The surface at stake is one face of NHP2-like protein 1, here from the Andropogoneae, the grass tribe that includes maize and sorghum; it belongs to a family of small RNA-binding proteins. Helices supply most of this face, with loops around the edge and a little strand. The binder is a minibinder of 63 residues, with two helices joined by a loop. Everything said here about structure and binding is computed: models generated each interface and a scoring step predicted its effect on binding, and nothing was measured.

Target sequence: MESVVNPKAYPLADAQLTMGILDIIQQAANYKQLKKGANEATKTLNRGISEFVVMAADTEPLEILLHLPLLAEDKNVPYVFVPSKQALGRACGVTRPVIACSVTSNEGSQLKLQIQGLKDSIEKLLI
Starting binder sequence: GDEEEDDELFEELKERYEYIYRKYGFSGDDDEEELSEELREELREVGDEFVELNRRRLRRRRR

In silico complex, binder last:
Amino acid sequence: MESVVNPKAYPLADAQLTMGILDIIQQAANYKQLKKGANEATKTLNRGISEFVVMAADTEPLEILLHLPLLAEDKNVPYVFVPSKQALGRACGVTRPVIACSVTSNEGSQLKLQIQGLKDSIEKLLI
Amino acid sequence: GDEEEDDELFEELKERYEYIYRKYGFSGDDDEEELSEELREELREVGDEFVELNRRRLRRRRR
């Protein structure tokens, strides 16, 4: 199945990276290291506590999200789009779509190495 | 050079986006809001300029 992806949704994670991102988001939610929503993601970037930001490429209109890439670039925080807001919502542990979320910092977290690995993968897309 | 011009444009775009964001705000963590046609057009213009700038910056880094 092919879909048309908005070219402004850059960078877009491929299928394998998407699976890894969604898996870590689910784990981050369990460890309370996840903030859901574009407004909450904005807050984490401004506060300097965001490890990386994930957005949904099928958000309509996509332009409501594009302040997040601008802020992330300003704060030197990795960011990436995944194809589906429905899948992102499920990973976040809710029954509705989620258009953006932020994985937050925790020095004592069991997820620290996994988060760093994903950050490295996302940064390769942003080179 | 070109890098300095891109940095100036980036700051300009950031200021425009921050103004729009503050003016209209976003409510609801998981919900999309209905947007006026005027707001949609402002967002589209800033978004188009950001995409163009970002592609130039990324191409420069690849060299």
């Amino acid at each position: 199945m092919e879909s048309v992806v908005n070219p402004k949704a850059y960078p877009l994670a491929d299928a394998q990276l998407t699976m890894g991102i969604l898996d870590i988001i689910q784990q981050a939610a369990n460890y309370k290291q996840l903030k859901k929503g574009a407004n909450e993601a904005t807050k984490t970037l401004n506060r300097g506590i965001s490890e990386f930001v994930v957005m949904a490429a099928d958000t309509e209109p996509l332009e409501i999200l594009l302040h997040l890439p601008l802020l992330a670039e300003d704060k030197n925080v990795p960011y990436v789009f995944v194809p589906s807001k429905q899948a992102l919502g499920r990973a976040c542990g809710v029954t509705r779509p989620v258009i953006a979320c932020s994985v937050t910092s925790n020095e004592g977290s069991q997820l620290k190495l996994q988060i760093q690995g994903l950050k490295d993968s996302i940064e390769k897309l942003l080179i | 050079g070109d890098e300095e011009e891109d940095d100036e444009l980036f700051e300009e775009l950031k200021e425009r986006y921050e103004y729009i964001y503050r003016k209209y705000g976003f409510s609801g963590d998981d919900d999309e809001e209905e947007l006026s046609e005027e707001l949609r057009e402002e967002l589209r213009e800033v978004g188009d300029e950001f995409v163009e700038l970002n592609r130039r910056r990324l191409r420069r880094r690849r060299r």

On the target, the middle of this face is greasy: Ile64, Leu66, Leu70 and Leu71, with His67 among them. Acids lie around it, namely Glu60, Glu63, Glu73, Asp74 and Glu123. Gly37, Ala38 and Asn39 form one edge, while Lys8, Tyr10 and Tyr79 offer polar or aromatic partners elsewhere. The starting binder has no pose on the target that the model trusts. Each round edits the working design, which is the best binder so far, and an edit is carried forward only if the prediction improves.

Is binding to the target preserved, improved or reduced following leucine in place of Tyr17, on the binder's first helix? Preserved, by prediction. The edit trades a polar aromatic side chain for a greasy one, but neither version has a trustworthy pose, so no contacts can explain the result. The working design keeps Tyr17.

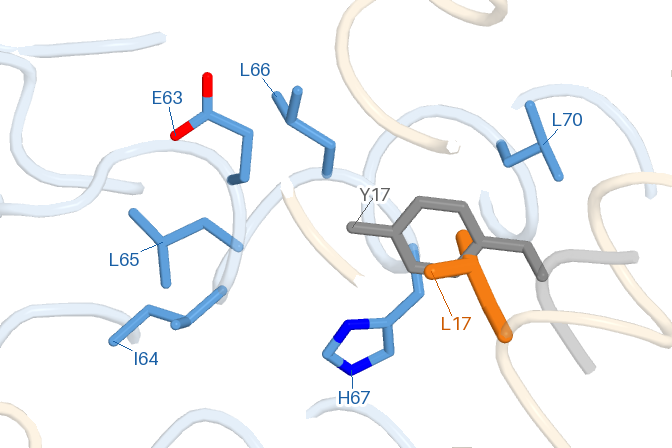
Close-up of the binder edit leucine in place of Tyr17, with the old side chain gray, the new one orange, and target residues Glu63, Ile64, Leu65, Leu66, His67 and Leu70 in blue. The close-ups each come from a single predicted structure, whose polar contacts are dashed; a bond that most other predictions lack is treated as absent in the text.

Does binding survive valine in place of Phe50 and proline in place of Leu58, both on the second helix? Yes, it is predicted to come through about level. Again there is no reliable pose before or after, so this says little about what either position needs when docked. Neither edit is kept.

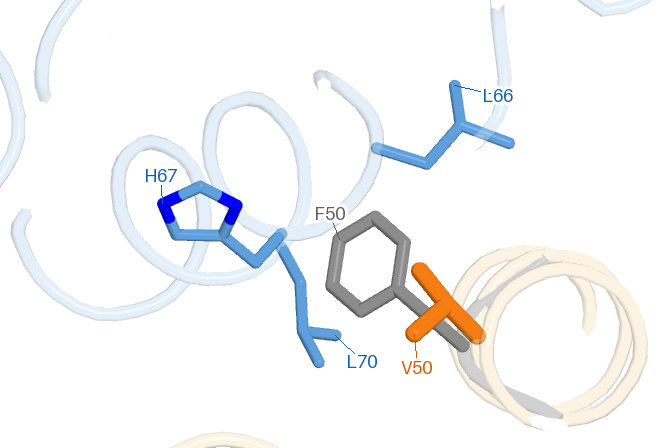
Close-up of valine in place of Phe50, the old binder laid onto the new pose, with target residues Leu66, His67 and Leu70.

Would a variant with proline in place of Gly28, in the loop, and methionine in place of Phe50 bind the target less well than the working design? No, it is predicted to bind better. A confident pose now appears. Pro28 rests against the target's Ala38, Asn39 and Ile64, and Met50 lies on Leu66, His67 and Leu70. A long, greasy methionine plausibly suits that greasy patch, though the two edits came together and the credit can't be divided. Both join the working design.

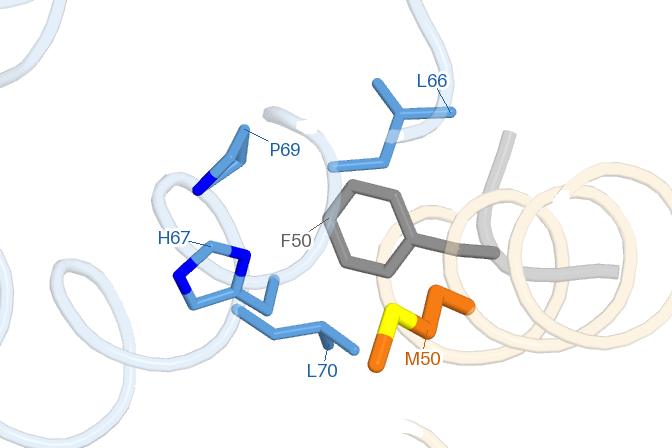
Close-up of methionine in place of Phe50, with target residues Leu66, His67, Pro69 and Leu70.

Is it correct to say that asparagine in place of Asp29, in the binder's loop, outperforms the working design? Incorrect; it is predicted to underperform. Asp29 sits against the target's Gly37 and Ala38, and its side chain hydrogen-bonds to the backbone of Ala38 and Asn39. Asn29 keeps only faint contact with Gly37 and Ile99. Asparagine is nearly the same size but uncharged, so the lost charge is the likely cause. Nearby, Tyr17 also gives up its hydrogen bond to His67. Asp29 stays.

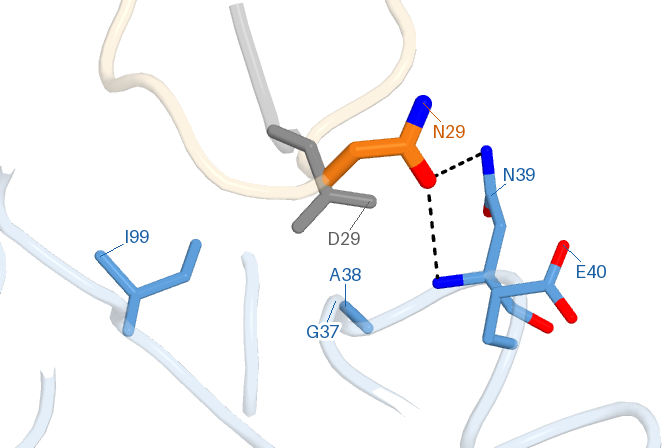
Close-up of asparagine in place of Asp29, with target residues Gly37, Ala38, Asn39, Glu40 and Ile99.

Do alanine in place of Glu52 and lysine in place of Asn54, both on the second helix, reduce binding? No, binding is predicted to hold. Position 52 has no steady contact with the target in either version. Asn54 touches Leu70 and hydrogen-bonds to Tyr79; Lys54 instead hydrogen-bonds to the backbone of Tyr10 and lies on Pro69. One set of contacts seems to stand in for the other. The working design is unchanged.

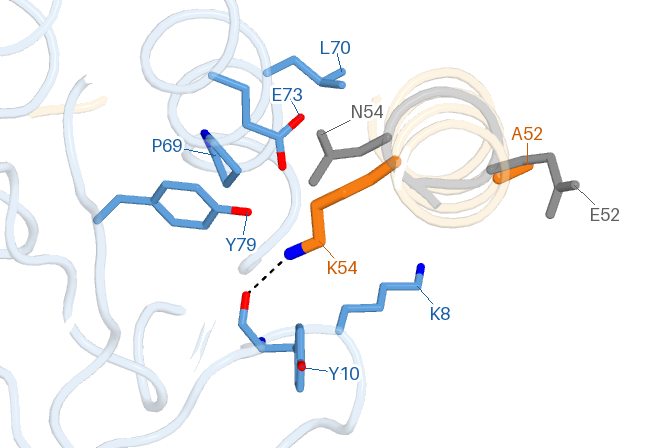
Close-up of lysine in place of Asn54 and alanine in place of Glu52, with target residues Lys8, Tyr10, Pro69, Leu70, Glu73 and Tyr79.

Relative to the working design, is the variant with tyrosine in place of both Phe10, on the first helix, and Phe26, in the loop, a tighter or a looser binder? Neither; the predicted affinity is about the same. Tyr10 still meets Leu70 and Asp74 but leaves Leu71, while Tyr26 stays on Ile64 just as Phe26 did. Tyrosine keeps the aromatic ring, which may be why so little changes. Both phenylalanines remain.

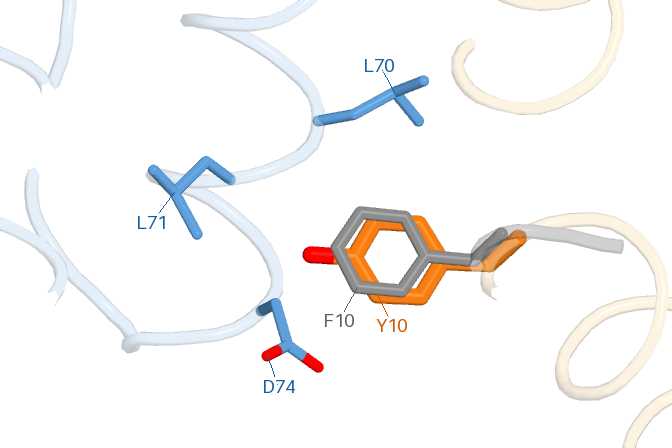
Close-up of tyrosine in place of Phe10, with target residues Leu70, Leu71 and Asp74.

Is binding preserved, improved or reduced following tyrosine in place of Leu43 and aspartate in place of Arg57, both on the second helix? It is predicted to be greatly reduced, and the confident pose is lost. Before, Leu43 lightly touched Pro61, Glu63 and Ile64, and Arg57 formed a salt bridge with the target's Asp74. Aspartate there would set acid facing acid, a likely source of trouble, but the round cannot separate it from the bulkier Tyr43. Both edits are dropped.

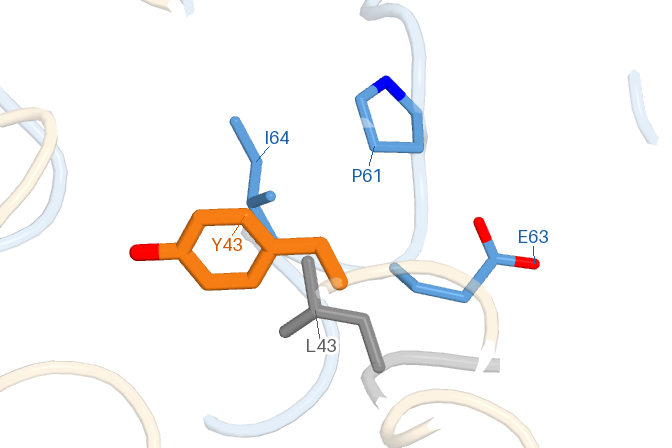
Close-up of tyrosine in place of Leu43, with target residues Pro61, Glu63 and Ile64.

Does binding survive isoleucine in place of Arg62, near the end of the second helix? Yes, it is predicted to stay about level. Arg62 only grazes the target's Ile127, whereas Ile62 settles against it more fully. Greasy against greasy is a reasonable match, but here it brings no predicted gain. Arg62 stays.

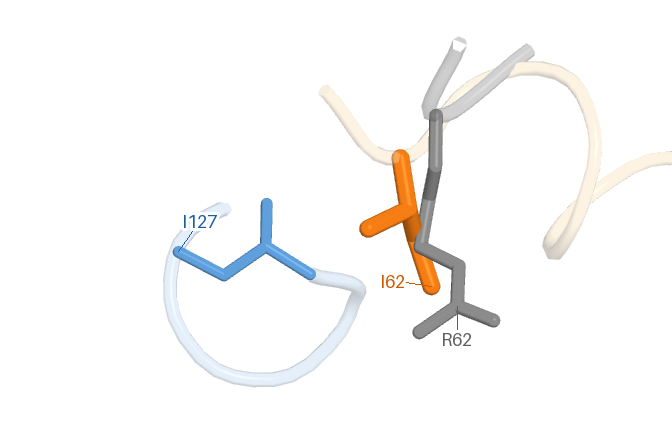
Close-up of isoleucine in place of Arg62, with target residue Ile127.

Would a variant with leucine in place of Tyr17 and methionine in place of Arg57 bind less well than the working design? No, it is predicted to bind better. Tyr17 had touched Ile64 and His67, with hydrogen bonds to His67 and to the backbone of Ile64; Leu17 keeps only the contact with His67. Arg57 gives up its salt bridge with Asp74, and Met57 lightly touches Leu70 and Glu73. The contacts lost outnumber those gained, so they do not explain the improvement, and the edits share the credit. Both are carried forward.

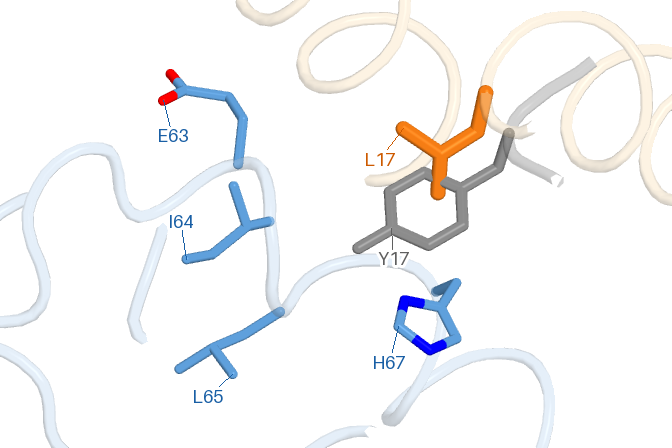
Close-up of leucine in place of Tyr17, with target residues Glu63, Ile64, Leu65 and His67.

Is it correct to say that tryptophan in place of Leu53, on the second helix, outperforms the working design? Incorrect; it is predicted to underperform. Leu53 lies on the target's Leu70, and Trp53 does too while also reaching Glu73. Other contacts appear, including a hydrogen bond from Ser27 to Asn39, but Asn54 leaves Leu70. More contact does not mean a better prediction here; tryptophan may simply be too large for the spot. Leu53 stays.

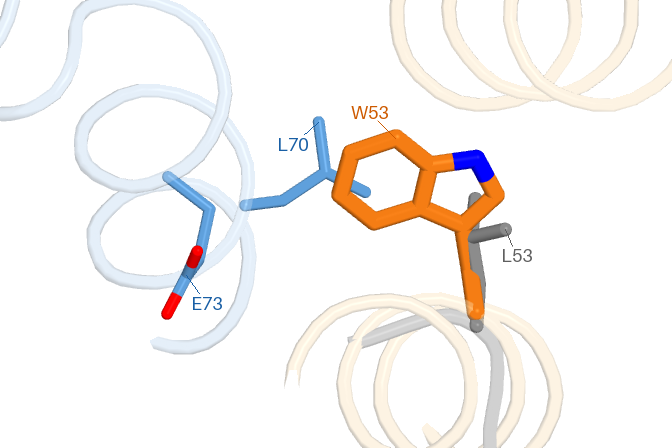
Close-up of tryptophan in place of Leu53, with target residues Leu70 and Glu73.

Do alanine in place of Phe10 and threonine in place of Lys14, both on the first helix, reduce binding? No, they are predicted to increase it. Phe10 covers Leu70 and Leu71, while the much smaller Ala10 keeps only Leu70. Lys14 had no steady contact; Thr14 now rests on His67. Met57 also lies more firmly on Leu70. Trimming two long side chains may let the helix sit more comfortably, but the edits are not separated. Both enter the working design.

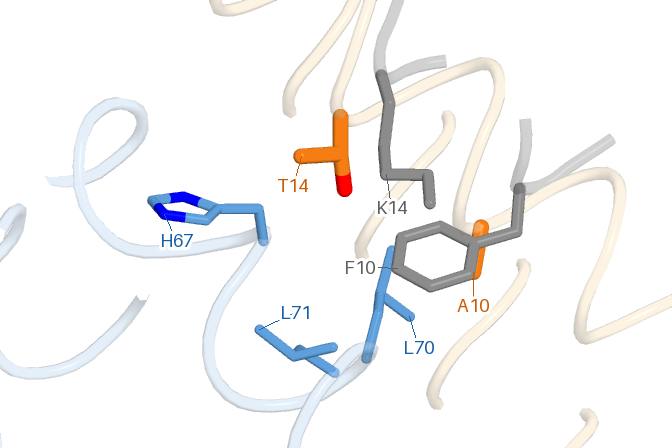
Close-up of alanine in place of Phe10 and threonine in place of Lys14, with target residues His67, Leu70 and Leu71.

Relative to the working design, is the variant with alanine in place of Asp7 and phenylalanine in place of Glu18, both on the first helix, a tighter or a looser binder? Tighter, by prediction. Asp7 sits close to the target's Asp74, two negative charges side by side, and Ala7 removes that clash while still grazing Asp74. Glu18 had no steady contact; Phe18 lightly touches Asn39, Thr42 and His67. Easing the repulsion probably helps, though Phe18 may contribute as well. Both are kept.

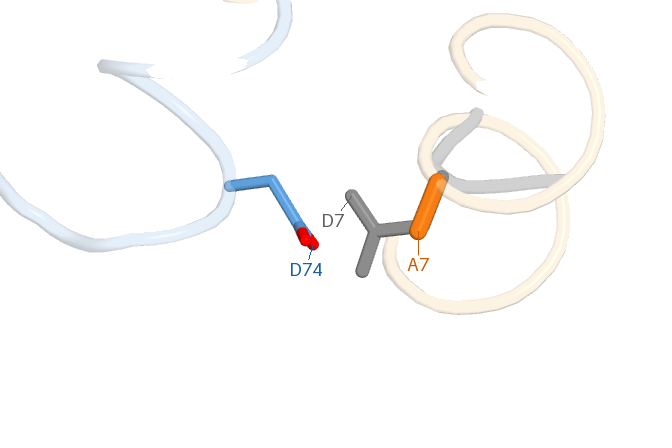
Close-up of alanine in place of Asp7, with target residue Asp74.

Is binding preserved, improved or reduced following serine in place of both Asp31, in the loop, and Met50, on the second helix? Reduced, by prediction. Asp31 loses its contact with the target's Pro97. Ser50 still touches Leu66 and Leu70 but no longer His67, and Phe26 leaves Ile64. Serine is small and polar, so it probably fills the greasy patch poorly, though the edit at 31 may share the blame. Neither is kept.

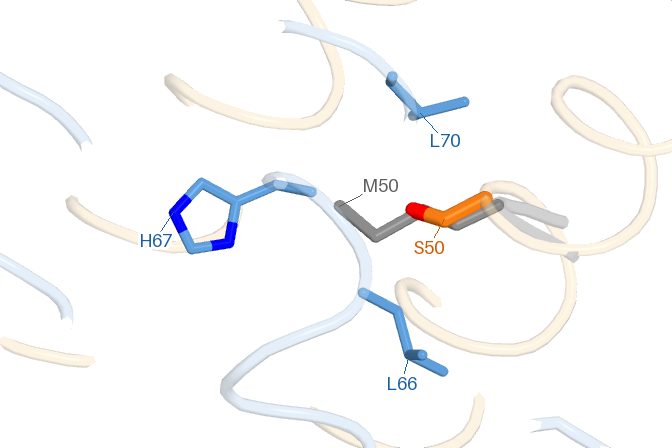
Close-up of serine in place of Met50, with target residues Leu66, His67 and Leu70.

Does binding survive proline in place of Leu17, on the first helix, and valine in place of Leu53, on the second? No, it is predicted to weaken greatly. Leu17 rests on His67, which Pro17 scarcely reaches. Val53 still touches Leu70. Around them, Thr14 moves from His67 to Leu70 and Leu71, and Ala10 loses Leu70. Proline tends to disrupt a helix, which could account for such a shift, but the two edits were not tried apart. Both leucines stay.

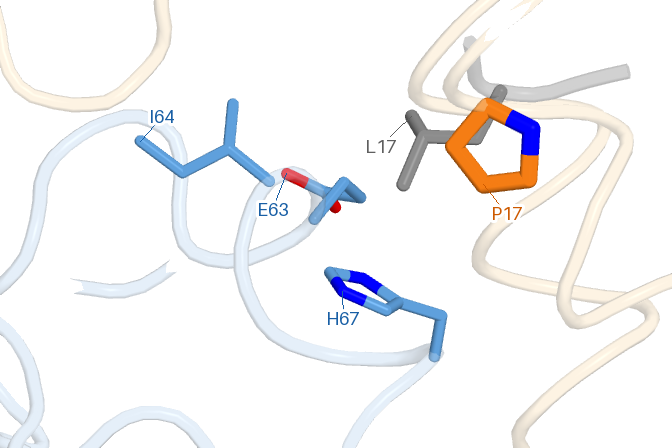
Close-up of proline in place of Leu17, with target residues Glu63, Ile64 and His67.

Would the variant with phenylalanine in place of Tyr21, on the first helix, bind less well than the working design? No, it is predicted to bind better. Tyr21 lies on Ile64 and hydrogen-bonds to its backbone; Phe21 gives up that bond and keeps the greasy contact. Since this is the only edit, the gain belongs to it. A plain aromatic ring may simply suit greasy Ile64 better than one with a polar group. Phe21 is carried forward.

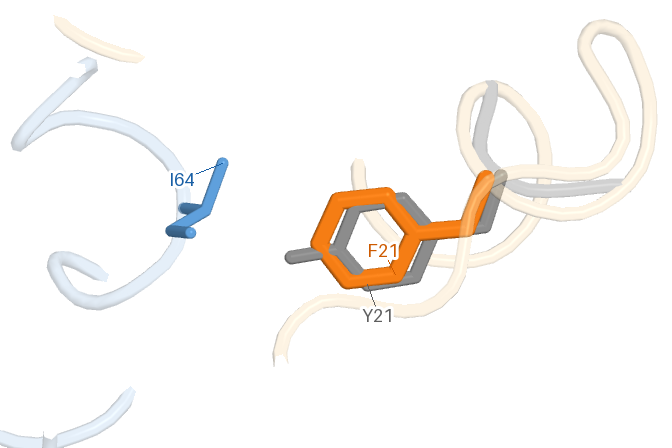
Close-up of phenylalanine in place of Tyr21, with target residue Ile64.

Is it correct to say that glutamate in place of Arg61, on the second helix, outperforms the working design? Incorrect; it is predicted to underperform. Arg61 forms salt bridges with the target's Glu73 and Glu123 and also lies on Leu126. Glu61 loses all of that and places its own negative charge near Glu73. Attraction turned into repulsion is the likely reason. Arg61 stays.

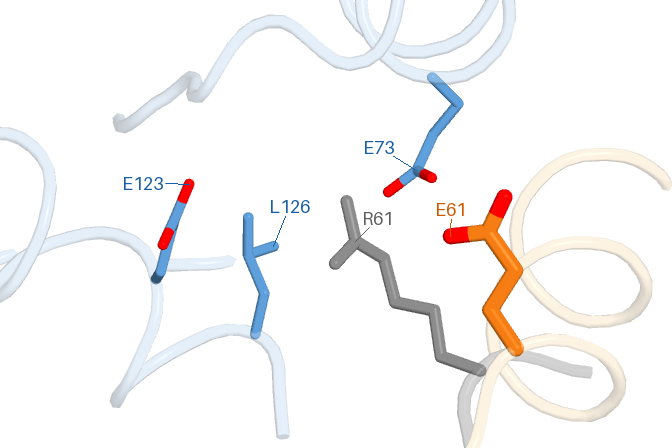
Close-up of glutamate in place of Arg61, with target residues Glu73, Glu123 and Leu126.

Do tyrosine in place of Phe18, on the first helix, and methionine in place of Leu43, on the second, reduce binding? No, binding is predicted to hold. Tyr18 stays on His67 and adds hydrogen bonds to Asn39 and Thr42. Met43 keeps Ile64 and also reaches Pro61. The added contacts bring no predicted gain, and the contacts do not say why. The working design is unchanged.

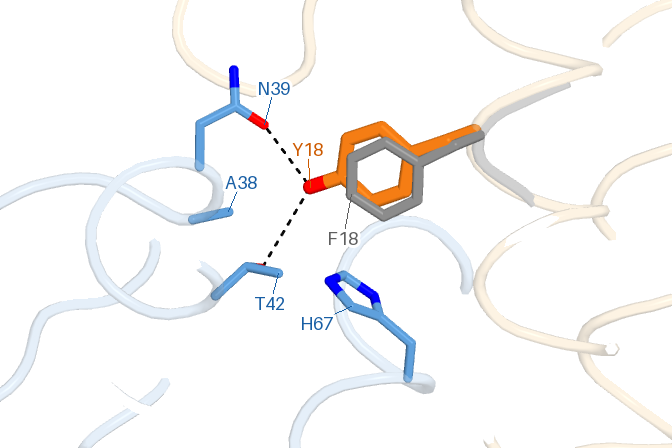
Close-up of tyrosine in place of Phe18, with target residues Ala38, Asn39, Thr42 and His67.

Relative to the working design, is the variant with phenylalanine in place of Met50 and arginine in place of Met57, both on the second helix, a tighter or a looser binder? Much looser, by prediction. Yet Phe50 touches the same Leu66, His67 and Leu70 as Met50, and Arg57 swaps its contacts with Leu70 and Glu73 for a salt bridge with Asp74. Nothing in these contacts accounts for so large a drop, and the edits cannot be told apart. Both methionines stay.

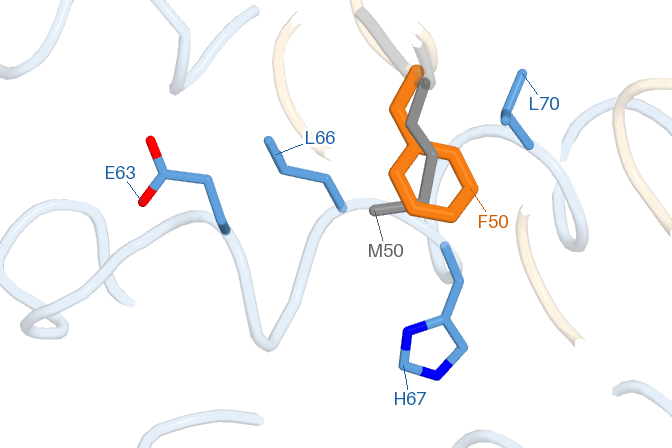
Close-up of phenylalanine in place of Met50, with target residues Glu63, Leu66, His67 and Leu70.

Is binding preserved, improved or reduced following tyrosine in place of Phe18 and isoleucine in place of Leu43? Preserved, by prediction. Tyr18 again rests on His67 and hydrogen-bonds to Asn39 and Thr42. Ile43 keeps Ile64 and adds Glu63, while Arg62 loses Ile127. Gains and losses seem to offset each other. Neither edit is kept.

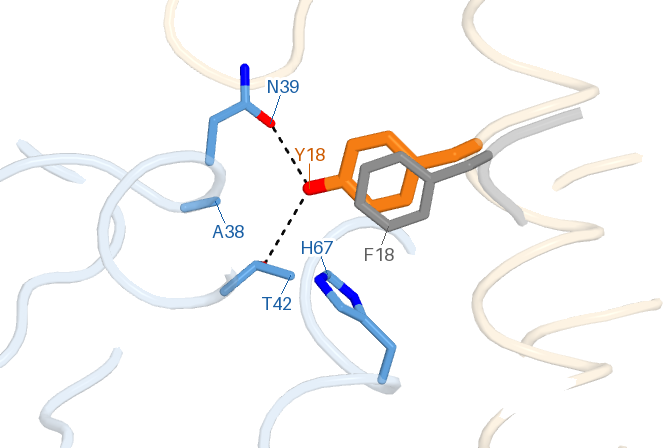
Close-up of tyrosine in place of Phe18, with target residues Ala38, Asn39, Thr42 and His67.

The best design overall is therefore the one that took up phenylalanine at position 21. It is predicted to bind far better than the starting design, through a confident modelled interface.

Final binder sequence: GDEEEDAELAEELTERLFYIFRKYGFSPDDDEEELSEELREELREVGDEMVELNRRMLRRRRR

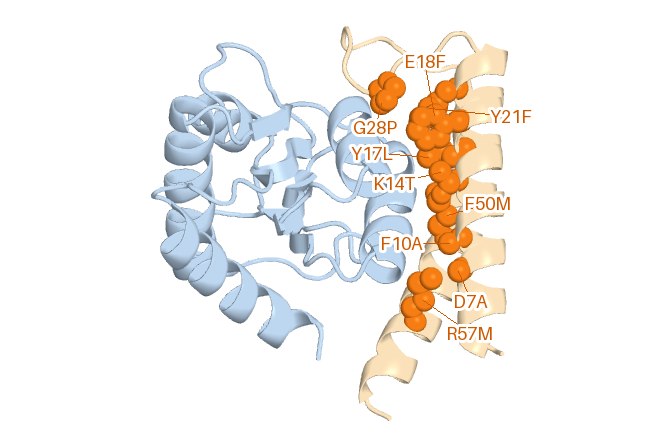
The whole final complex, with the target pale blue, the binder pale orange, and the side chains that differ from the start shown as orange spheres.

What, then, does this target want from a binder? The predictions favor a greasy core over Ile64, Leu66, His67 and Leu70. Leu53 has the clearest support there, since tryptophan alone did worse, and so does Phe21, which beat tyrosine alone. Methionine at 50 and 57 and leucine at 17 also look favorable, though every docked test of them came with another edit. Position 18 accepts phenylalanine or tyrosine, and position 43 accepts leucine, methionine or isoleucine.

Charge matters at the edges. The predictions favor Asp29 beside Ala38 and Asn39, and Arg61 facing Glu73 and Glu123; each was tested alone. The final model also pairs Arg40 with Glu60 and Asp48 with Lys8, but no round tested those pairs.

What to avoid follows from the same chemistry: acids pointed at the target's own acids, an oversized side chain at 53, and probably proline within the first helix or a small polar residue at 50. Nor is a longer list of contacts a safe guide, since some edits gained contacts without gaining predicted binding, and others lost them and improved.